# Shaping a minibinder for a Corynebacterium DUF3168 protein

The target was a DUF3168 domain-containing protein from Corynebacterium.

Target sequence: MKAAHIPHALRSIADKLTAAGIPATVDPTAIRLPGAWVAIDRIDPEVMGTTIAIDVAVYLTCADRGTTRALDALSDMLDTVLSEIDQSPASVSIEALSLPQYGAEIPTFKLVYQIG

Starting binder: SDIIRKLIMNAIQFLRWAVKRIMEENADDEEAALEELEDIMKKFIKIMMKILRKILKKERRRREEEEEG

A model of the two together, with the target as the first chain:
Amino acid sequence: MKAAHIPHALRSIADKLTAAGIPATVDPTAIRLPGAWVAIDRIDPEVMGTTIAIDVAVYLTCADRGTTRALDALSDMLDTVLSEIDQSPASVSIEALSLPQYGAEIPTFKLVYQIG
Amino acid sequence: SDIIRKLIMNAIQFLRWAVKRIMEENADDEEAALEELEDIMKKFIKIMMKILRKILKKERRRREEEEEG
Repeated sequence: MKAAHIPHALRSIADKLTAAGIPATVDPTAIRLPGAWVAIDRIDPEVMGTTIAIDVAVYLTCADRGTTRALDALSDMLDTVLSEIDQSPASVSIEALSLPQYGAEIPTFKLVYQIG
Repeated sequence: SDIIRKLIMNAIQFLRWAVKRIMEENADDEEAALEELEDIMKKFIKIMMKILRKILKKERRRREEEEEG
């Protein structure tokens, strides 16, 4: 895709998840718990000509109220993401995300999608 | 890089994270820690099966398109 289209691609994913019931945002300062953050994970320099490829991260977030409750909330959101995004994720991992607005590290499922 | 191989490696990272947290959450109660670990393992297996099913469905669909076209 062209670089000018990246912001719309991220917002389109966030809007799709929000419509499906996951409060999703591209703005790292507006992340909800529970919710999702859609961000660029990596830009692939090998396709920097007239088109580019990107890795988009979807971080599923929840309040840290213990491992079992976190996993339940994250798993429910994962079901929604896997249903709403037809493409298979390139990876799914756990990542602690430092969110200054909450003053804590928050457990997340990080899904990476390769787009381009 | 094989999507399935990467998924397995991320699964190991997830298990390490979950075990560490459960042991910390239940430092004074080994029986509670083991019970929570069992529950977490069951949930984790379900999550991994969901992800694998999605990957395998996509691969079957791609293979079918090659046979048609």

Every structure and outcome here was computed, and none of these binders was made or tested.

## Around the target's loop at Asp86

Round 1 combined Lys54His and Ile55Val in the binder's second helix, and was predicted to stabilize the complex. Lys54 had hydrogen-bonded to the target's backbone at Leu82, Ile85 and Asp86, whereas the shorter histidine rested against Leu82. Position 55 only grazed the target's Ser88 either way. The binder's Lys58 gained a salt bridge to Asp86, which may have offset the lost bonds. This became the working design.

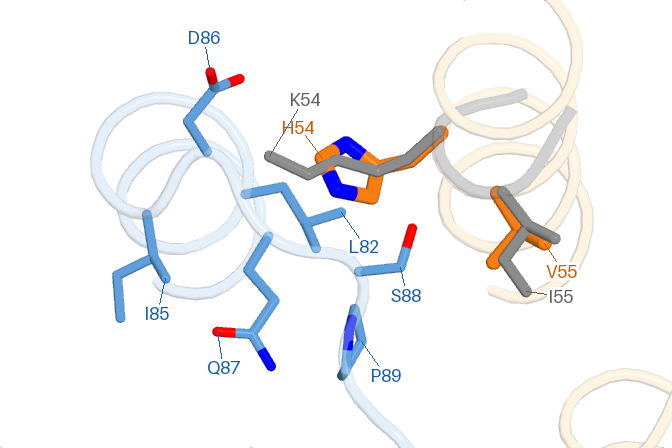
Lys54His and Ile55Val near the target's Leu82, Asp86 and Ser88, with old side chains gray, new ones orange and target residues blue. Here and below, any dashes link polar atoms that lie close in one sampled model; the discussion ignores those that don't recur across predictions.

In round 2, Ile3Met and Lys58Ala scored below the working design and were dropped. Methionine, in the first helix, spread from the target's Ala90 onto Pro89 and Ser91. Alanine, however, gave up the salt bridge and backbone hydrogen bond to Asp86, probably the greater cost.

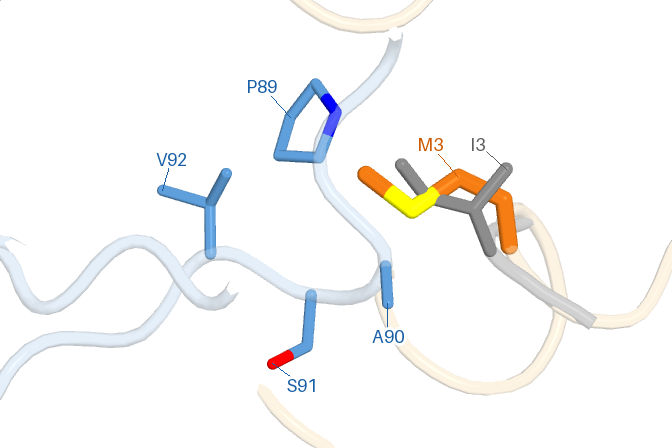
Ile3Met beside the target's Pro89, Ala90 and Ser91.

## Along the target's helices

Round 3 tried Glu25Gln and His54Trp, which scored far below the working design. Glu25 had hydrogen-bonded to the target's Thr67, and His54 had leaned on Leu82. The new complex could not be modelled reliably, so crowding by the large tryptophan remains a guess. Neither change was kept.

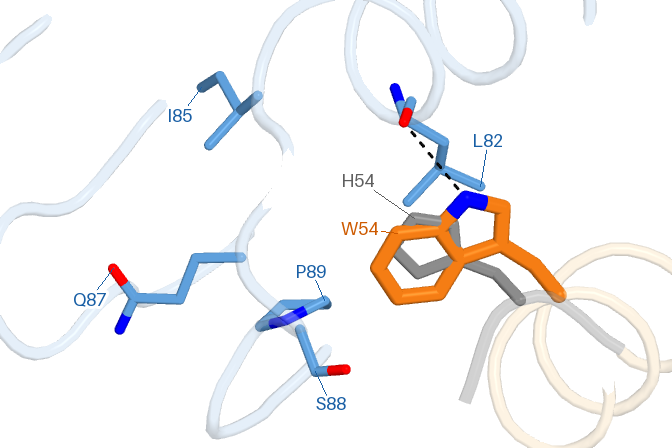
His54Trp near the target's Leu82, Ile85 and Ser88.

Trp17Val and Ile51Phe, in round 4, also scored far lower and were discarded. Trp17 had covered the target's Thr67 and Ile94, while Ile51 sat against Leu78 and Val92. Phenylalanine may have been too bulky for that spot between helix and strand, but no dependable binding arrangement emerged to show it.

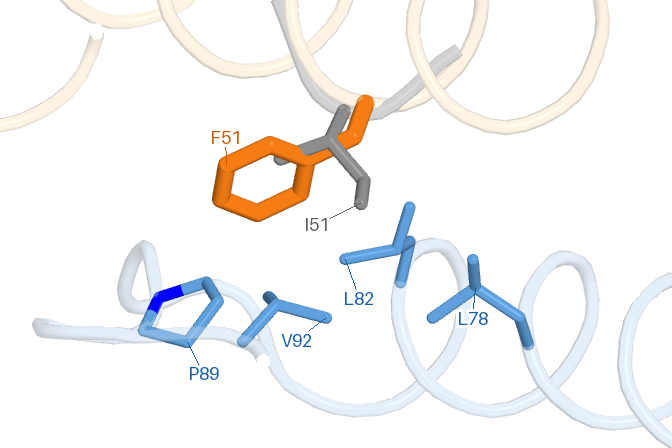
Ile51Phe near the target's Leu78, Leu82 and Val92.

## From the loop onto the strand

Round 5 paired Ile3Val with Lys58Gln for a predicted stabilization of the complex. Valine preserved the contact with the target's Ala90. Glutamine traded the salt bridge to Asp86 for a hydrogen bond and lay along Gln87 and Ser88, while the binder's His54 gained a bond to the Gln87 backbone. A neutral amide seemed to suit this polar loop, and both changes were carried forward.

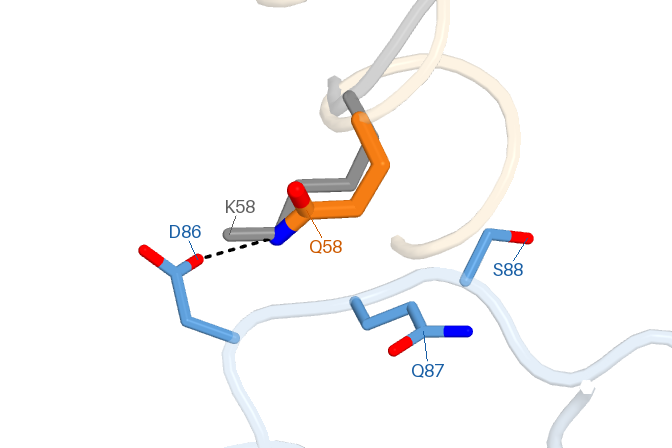
Lys58Gln beside the target's Asp86, Gln87 and Ser88.

Leu7Phe and Phe44Leu followed in round 6 and scored above the working design, replacing it. Leu7 had hardly reached the target's Val92, but the larger ring covered both Val92 and Ile94. Leu44 met the target's Leu71, where Phe44 had made no lasting contact. Either gain in hydrophobic contact could have helped. Meanwhile, the binder's Asn10 moved its hydrogen bond from the backbone of Val92 to that of Ile94, and Trp17 drew away from the target.

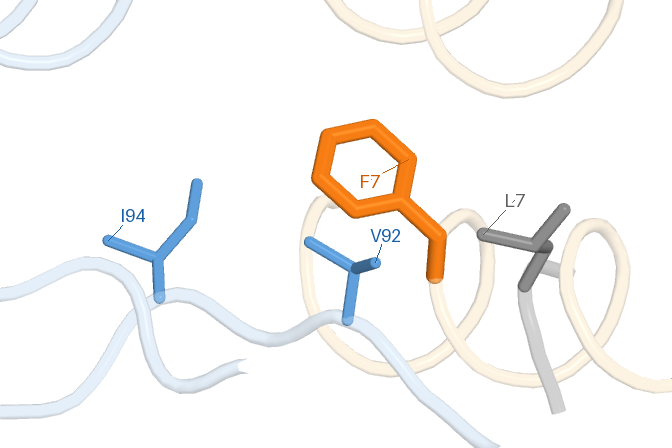
Leu7Phe beside the target's Val92 and Ile94.

Round 7, Val3Ala with Asn10Leu, was predicted to destabilize the complex and was set aside. Alanine lost touch with the target's Ala90. Leucine met Val92 but could not replace asparagine's hydrogen bond to Ile94. Although the binder's Gln13 took over that bond, Phe7 lost its hold on the strand, suggesting a poorer fit for the first helix.

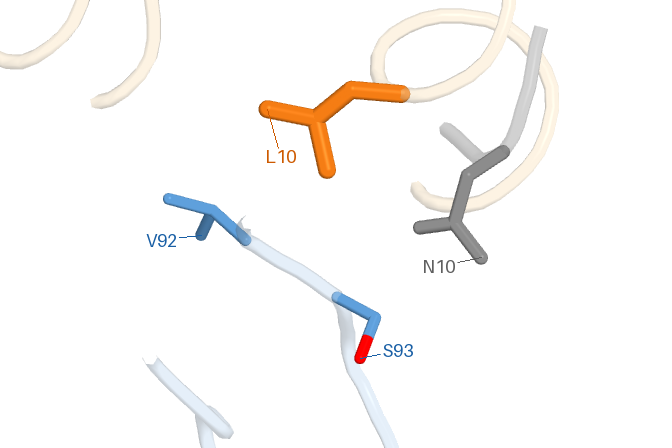
Asn10Leu near the target's Val92 and Ser93, with the old binder laid onto the new pose.

## The patch around Leu71

Phe14His and Glu36Asn scored far below the working design in round 8 and were not adopted. Phe14 had spanned the target's Thr67, Leu71 and Ile94. The more polar histidine turned toward Ser93 and bonded to the Ile94 backbone, while the binder's Asn10 lost that bond and Trp17 moved onto the vacated patch. Position 36 gave up only a faint contact with the target's Thr68, making the loss of the hydrophobic ring the likelier cause.

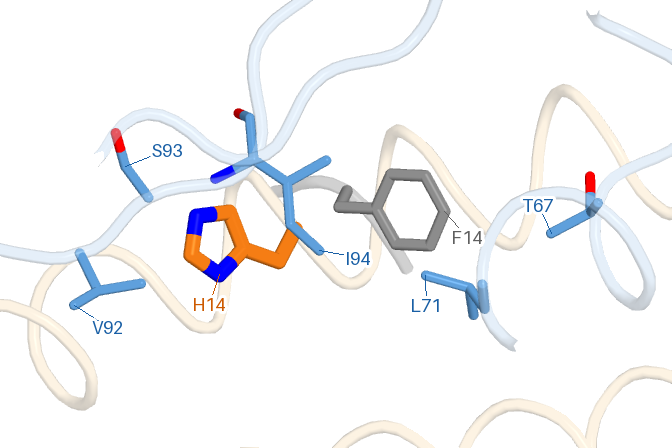
Phe14His among the target's Thr67, Leu71, Ser93 and Ile94.

For round 9, Arg21Thr and Ile40Met brought a predicted destabilization, so the working design stood. Threonine, short and uncharged, could not keep arginine's salt bridge to the target's Asp64. Methionine retained isoleucine's contact with Thr67 but lost Leu71. Either loss might have contributed.

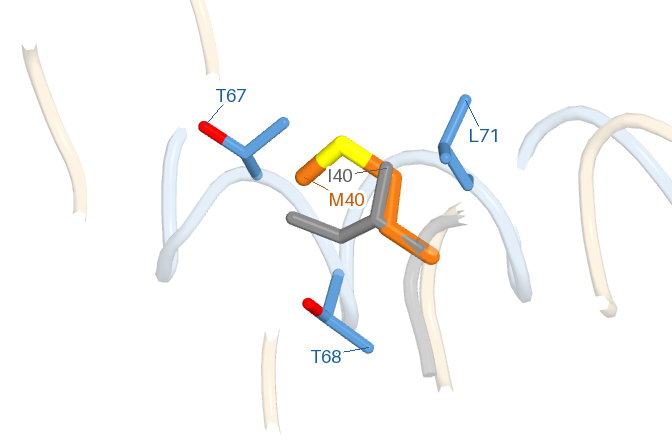
Ile40Met beside the target's Thr67, Thr68 and Leu71.

## The strand from Ala90 to Ile94

Round 10 introduced Asn10Ser and Trp17Arg, which were predicted to stabilize the complex and were both kept. Serine preserved the contacts with the target's Ser93 and Ile94, including the bond to the Ile94 backbone. Trp17 had by now only brushed Thr67, and arginine made no sustained contact. The binder's Phe7 gained a backbone-to-backbone hydrogen bond with Val92, and Ile51 settled against Leu78. The smaller serine may have let the helix sit closer to the strand.

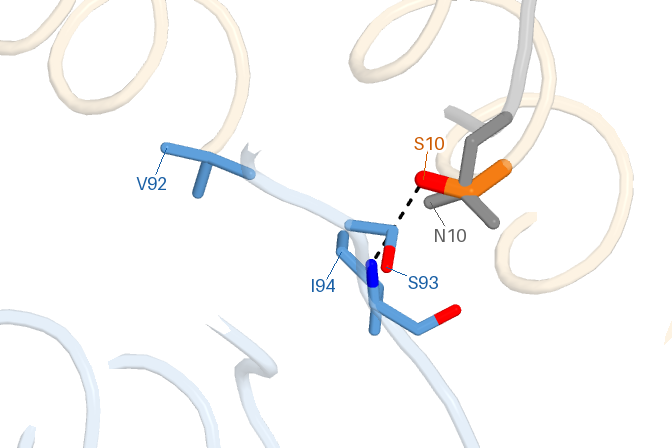
Asn10Ser beside the target's Val92, Ser93 and Ile94.

In round 11, Val3Thr and Lys6Asn scored level with the working design, which stayed in place. Valine had rested on the target's Ala90 and Ser91. Threonine, similar in shape but carrying a hydroxyl, kept Ser91 and hydrogen-bonded to the backbone of Pro89 and Ala90. Position 6 touched Ser91 before and after.

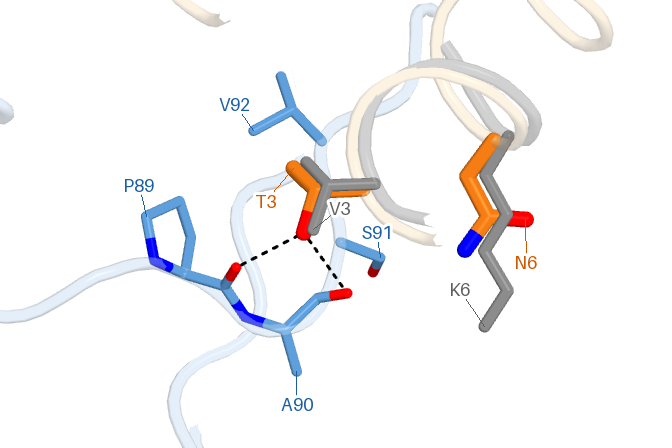
Val3Thr and Lys6Asn along the target's Pro89 to Val92.

## The rim of the interface

Round 12 joined Val3Thr to Ile40Ala, left the predicted stability about the same, and was not retained. Threonine made the same backbone bonds. Alanine only skimmed the target's Thr67 and Leu71, which isoleucine had covered, but the binder's Ala18 came against Thr67, perhaps compensating.

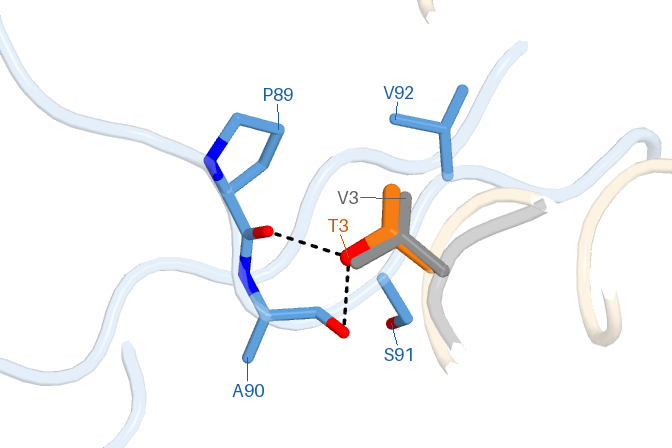
Val3Thr near the target's Pro89, Ala90 and Ser91.

Val3Thr with Met9Arg, in round 13, scored on a par with the working design and was passed over. Neither methionine nor arginine engaged the target from position 9. Threonine again bonded to the target's Pro89 and Ala90, possibly just repaying the cost of taking its hydroxyl out of water.

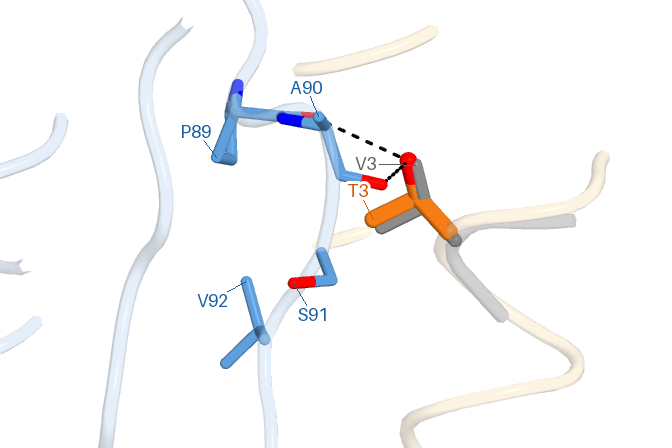
Val3Thr against the target's Pro89 to Val92.

Round 14 tested Val19Ala and Ile40Ala, with no appreciable shift in predicted stability, and neither was kept. Position 19 stayed clear of the target. Ala40 again loosened the contact with the target's Thr67 and Leu71, while the binder's Ala18 reached Thr67 and Asp39 hydrogen-bonded to Thr68. Isoleucine's bulk appeared dispensable.

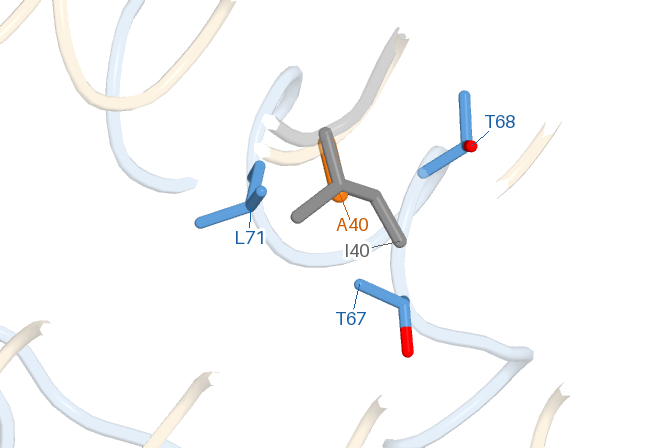
Ile40Ala beside the target's Thr67, Thr68 and Leu71.

Met9Arg and Asp39Glu scored about even with the working design in round 15 and did not replace it. Arg9 again found no partner. Glutamate, slightly longer than aspartate, just reached the target's Thr68, and the binder's Arg61 added a bond to the Asp86 backbone without evident benefit.

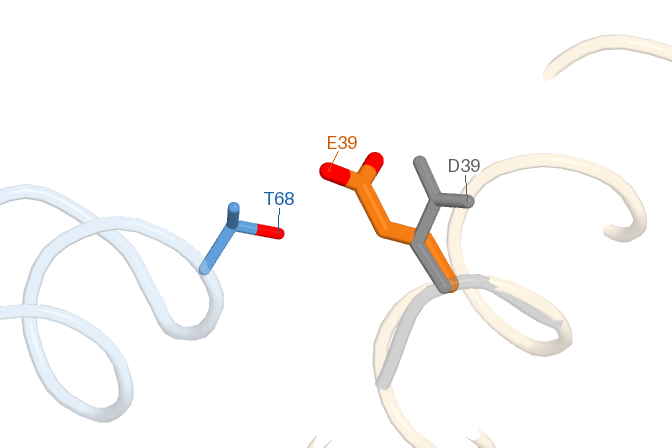
Asp39Glu near the target's Thr68.

## Across the strand and its neighboring loops

Round 16 brought Ser10Val and Ile40Leu, which were predicted to destabilize the complex sharply and were dropped. Valine still touched the target's Ser93 and Ile94 but had no hydroxyl to bond with the backbone. Leucine kept Leu71 and lost Thr67. The binder's Phe7 also lost its backbone bond to Val92, and Arg21 its salt bridge to Asp64. Since position 40 had tolerated alanine, Val10 was the stronger suspect, though a poorly fitting leucine could not be excluded.

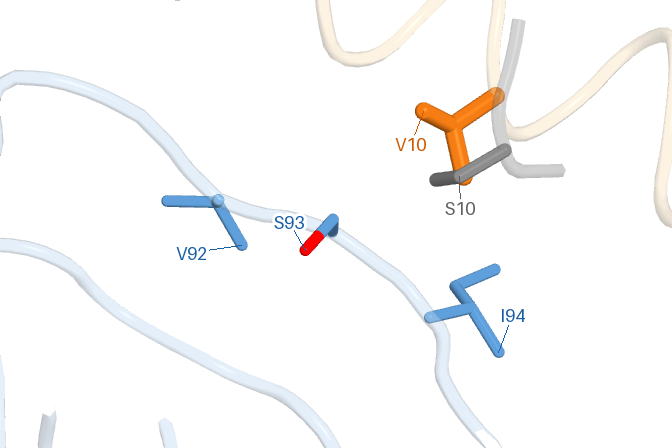
Ser10Val beside the target's Val92, Ser93 and Ile94.

In round 17, Val3Thr and Gln58Met scored much like the working design and were left out. Threonine repeated its bonds to the target's Pro89 and Ala90. Methionine lost glutamine's hydrogen bond to Asp86 yet still lay along Gln87 and Ser88, suggesting that reach mattered more here than that bond.

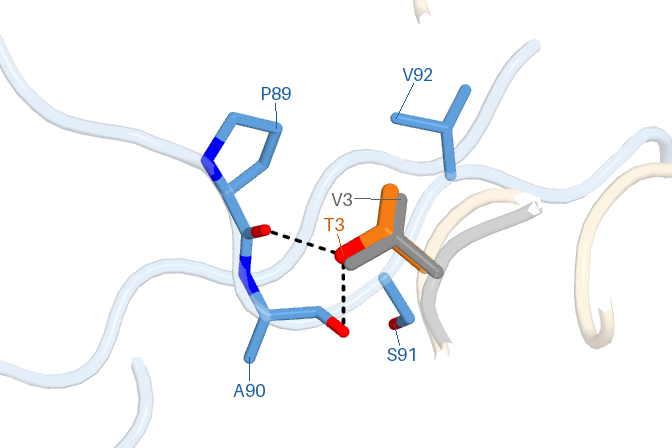
Val3Thr alongside the target's Pro89, Ala90 and Ser91.

## The whole interface

The best design overall came from round 10 and scored far above the start, with a confidently modelled interface. It carried Ile3Val, Leu7Phe, Asn10Ser, Trp17Arg, Phe44Leu, Lys54His, Ile55Val and Lys58Gln.

Final binder: SDVIRKFIMSAIQFLRRAVKRIMEENADDEEAALEELEDIMKKLIKIMMKILRHVLKQERRRREEEEEG

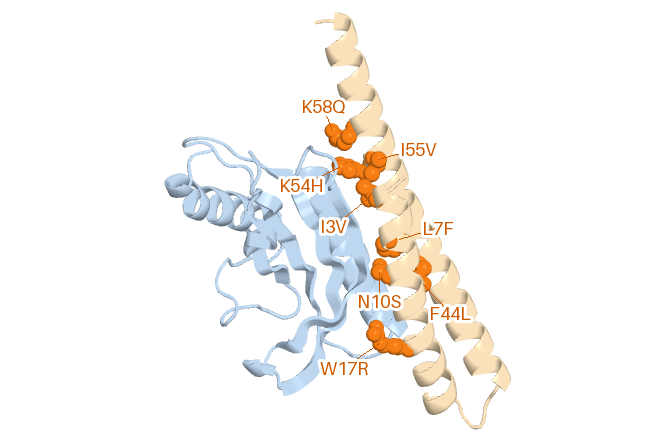
The whole final complex, with the target pale blue, the binder pale orange and side chains that differ from the start as orange spheres.

The predictions favor a hydrophobic center on the binder: Phe7 over the target's Val92 and Ile94, Phe14 across Thr67, Leu71 and Ile94, Leu44 on Leu71, Ile47 on Phe109, and Ile51 between Leu78 and Val92. Along the target's strand, they favor valine or threonine at binder position 3 and a small hydrogen-bonding residue, such as serine, at position 10. At the target's loop, histidine suited binder position 54, and glutamine or methionine suited 58. Around the edge, the binder's Arg21, Lys43, Lys50 and Arg61 paired with the target's Asp64, Asp72, Asp79 and Asp86, respectively.

Because changes came in pairs, the warnings are tentative. The predictions argue against hydrophobic side chains at binder position 10, histidine at 14, large aromatics at 51 or 54, alanine at 3 or 58, and losing the charge at 21. Position 40 accepted isoleucine or alanine, while methionine and leucine there appeared only in lower-scoring designs.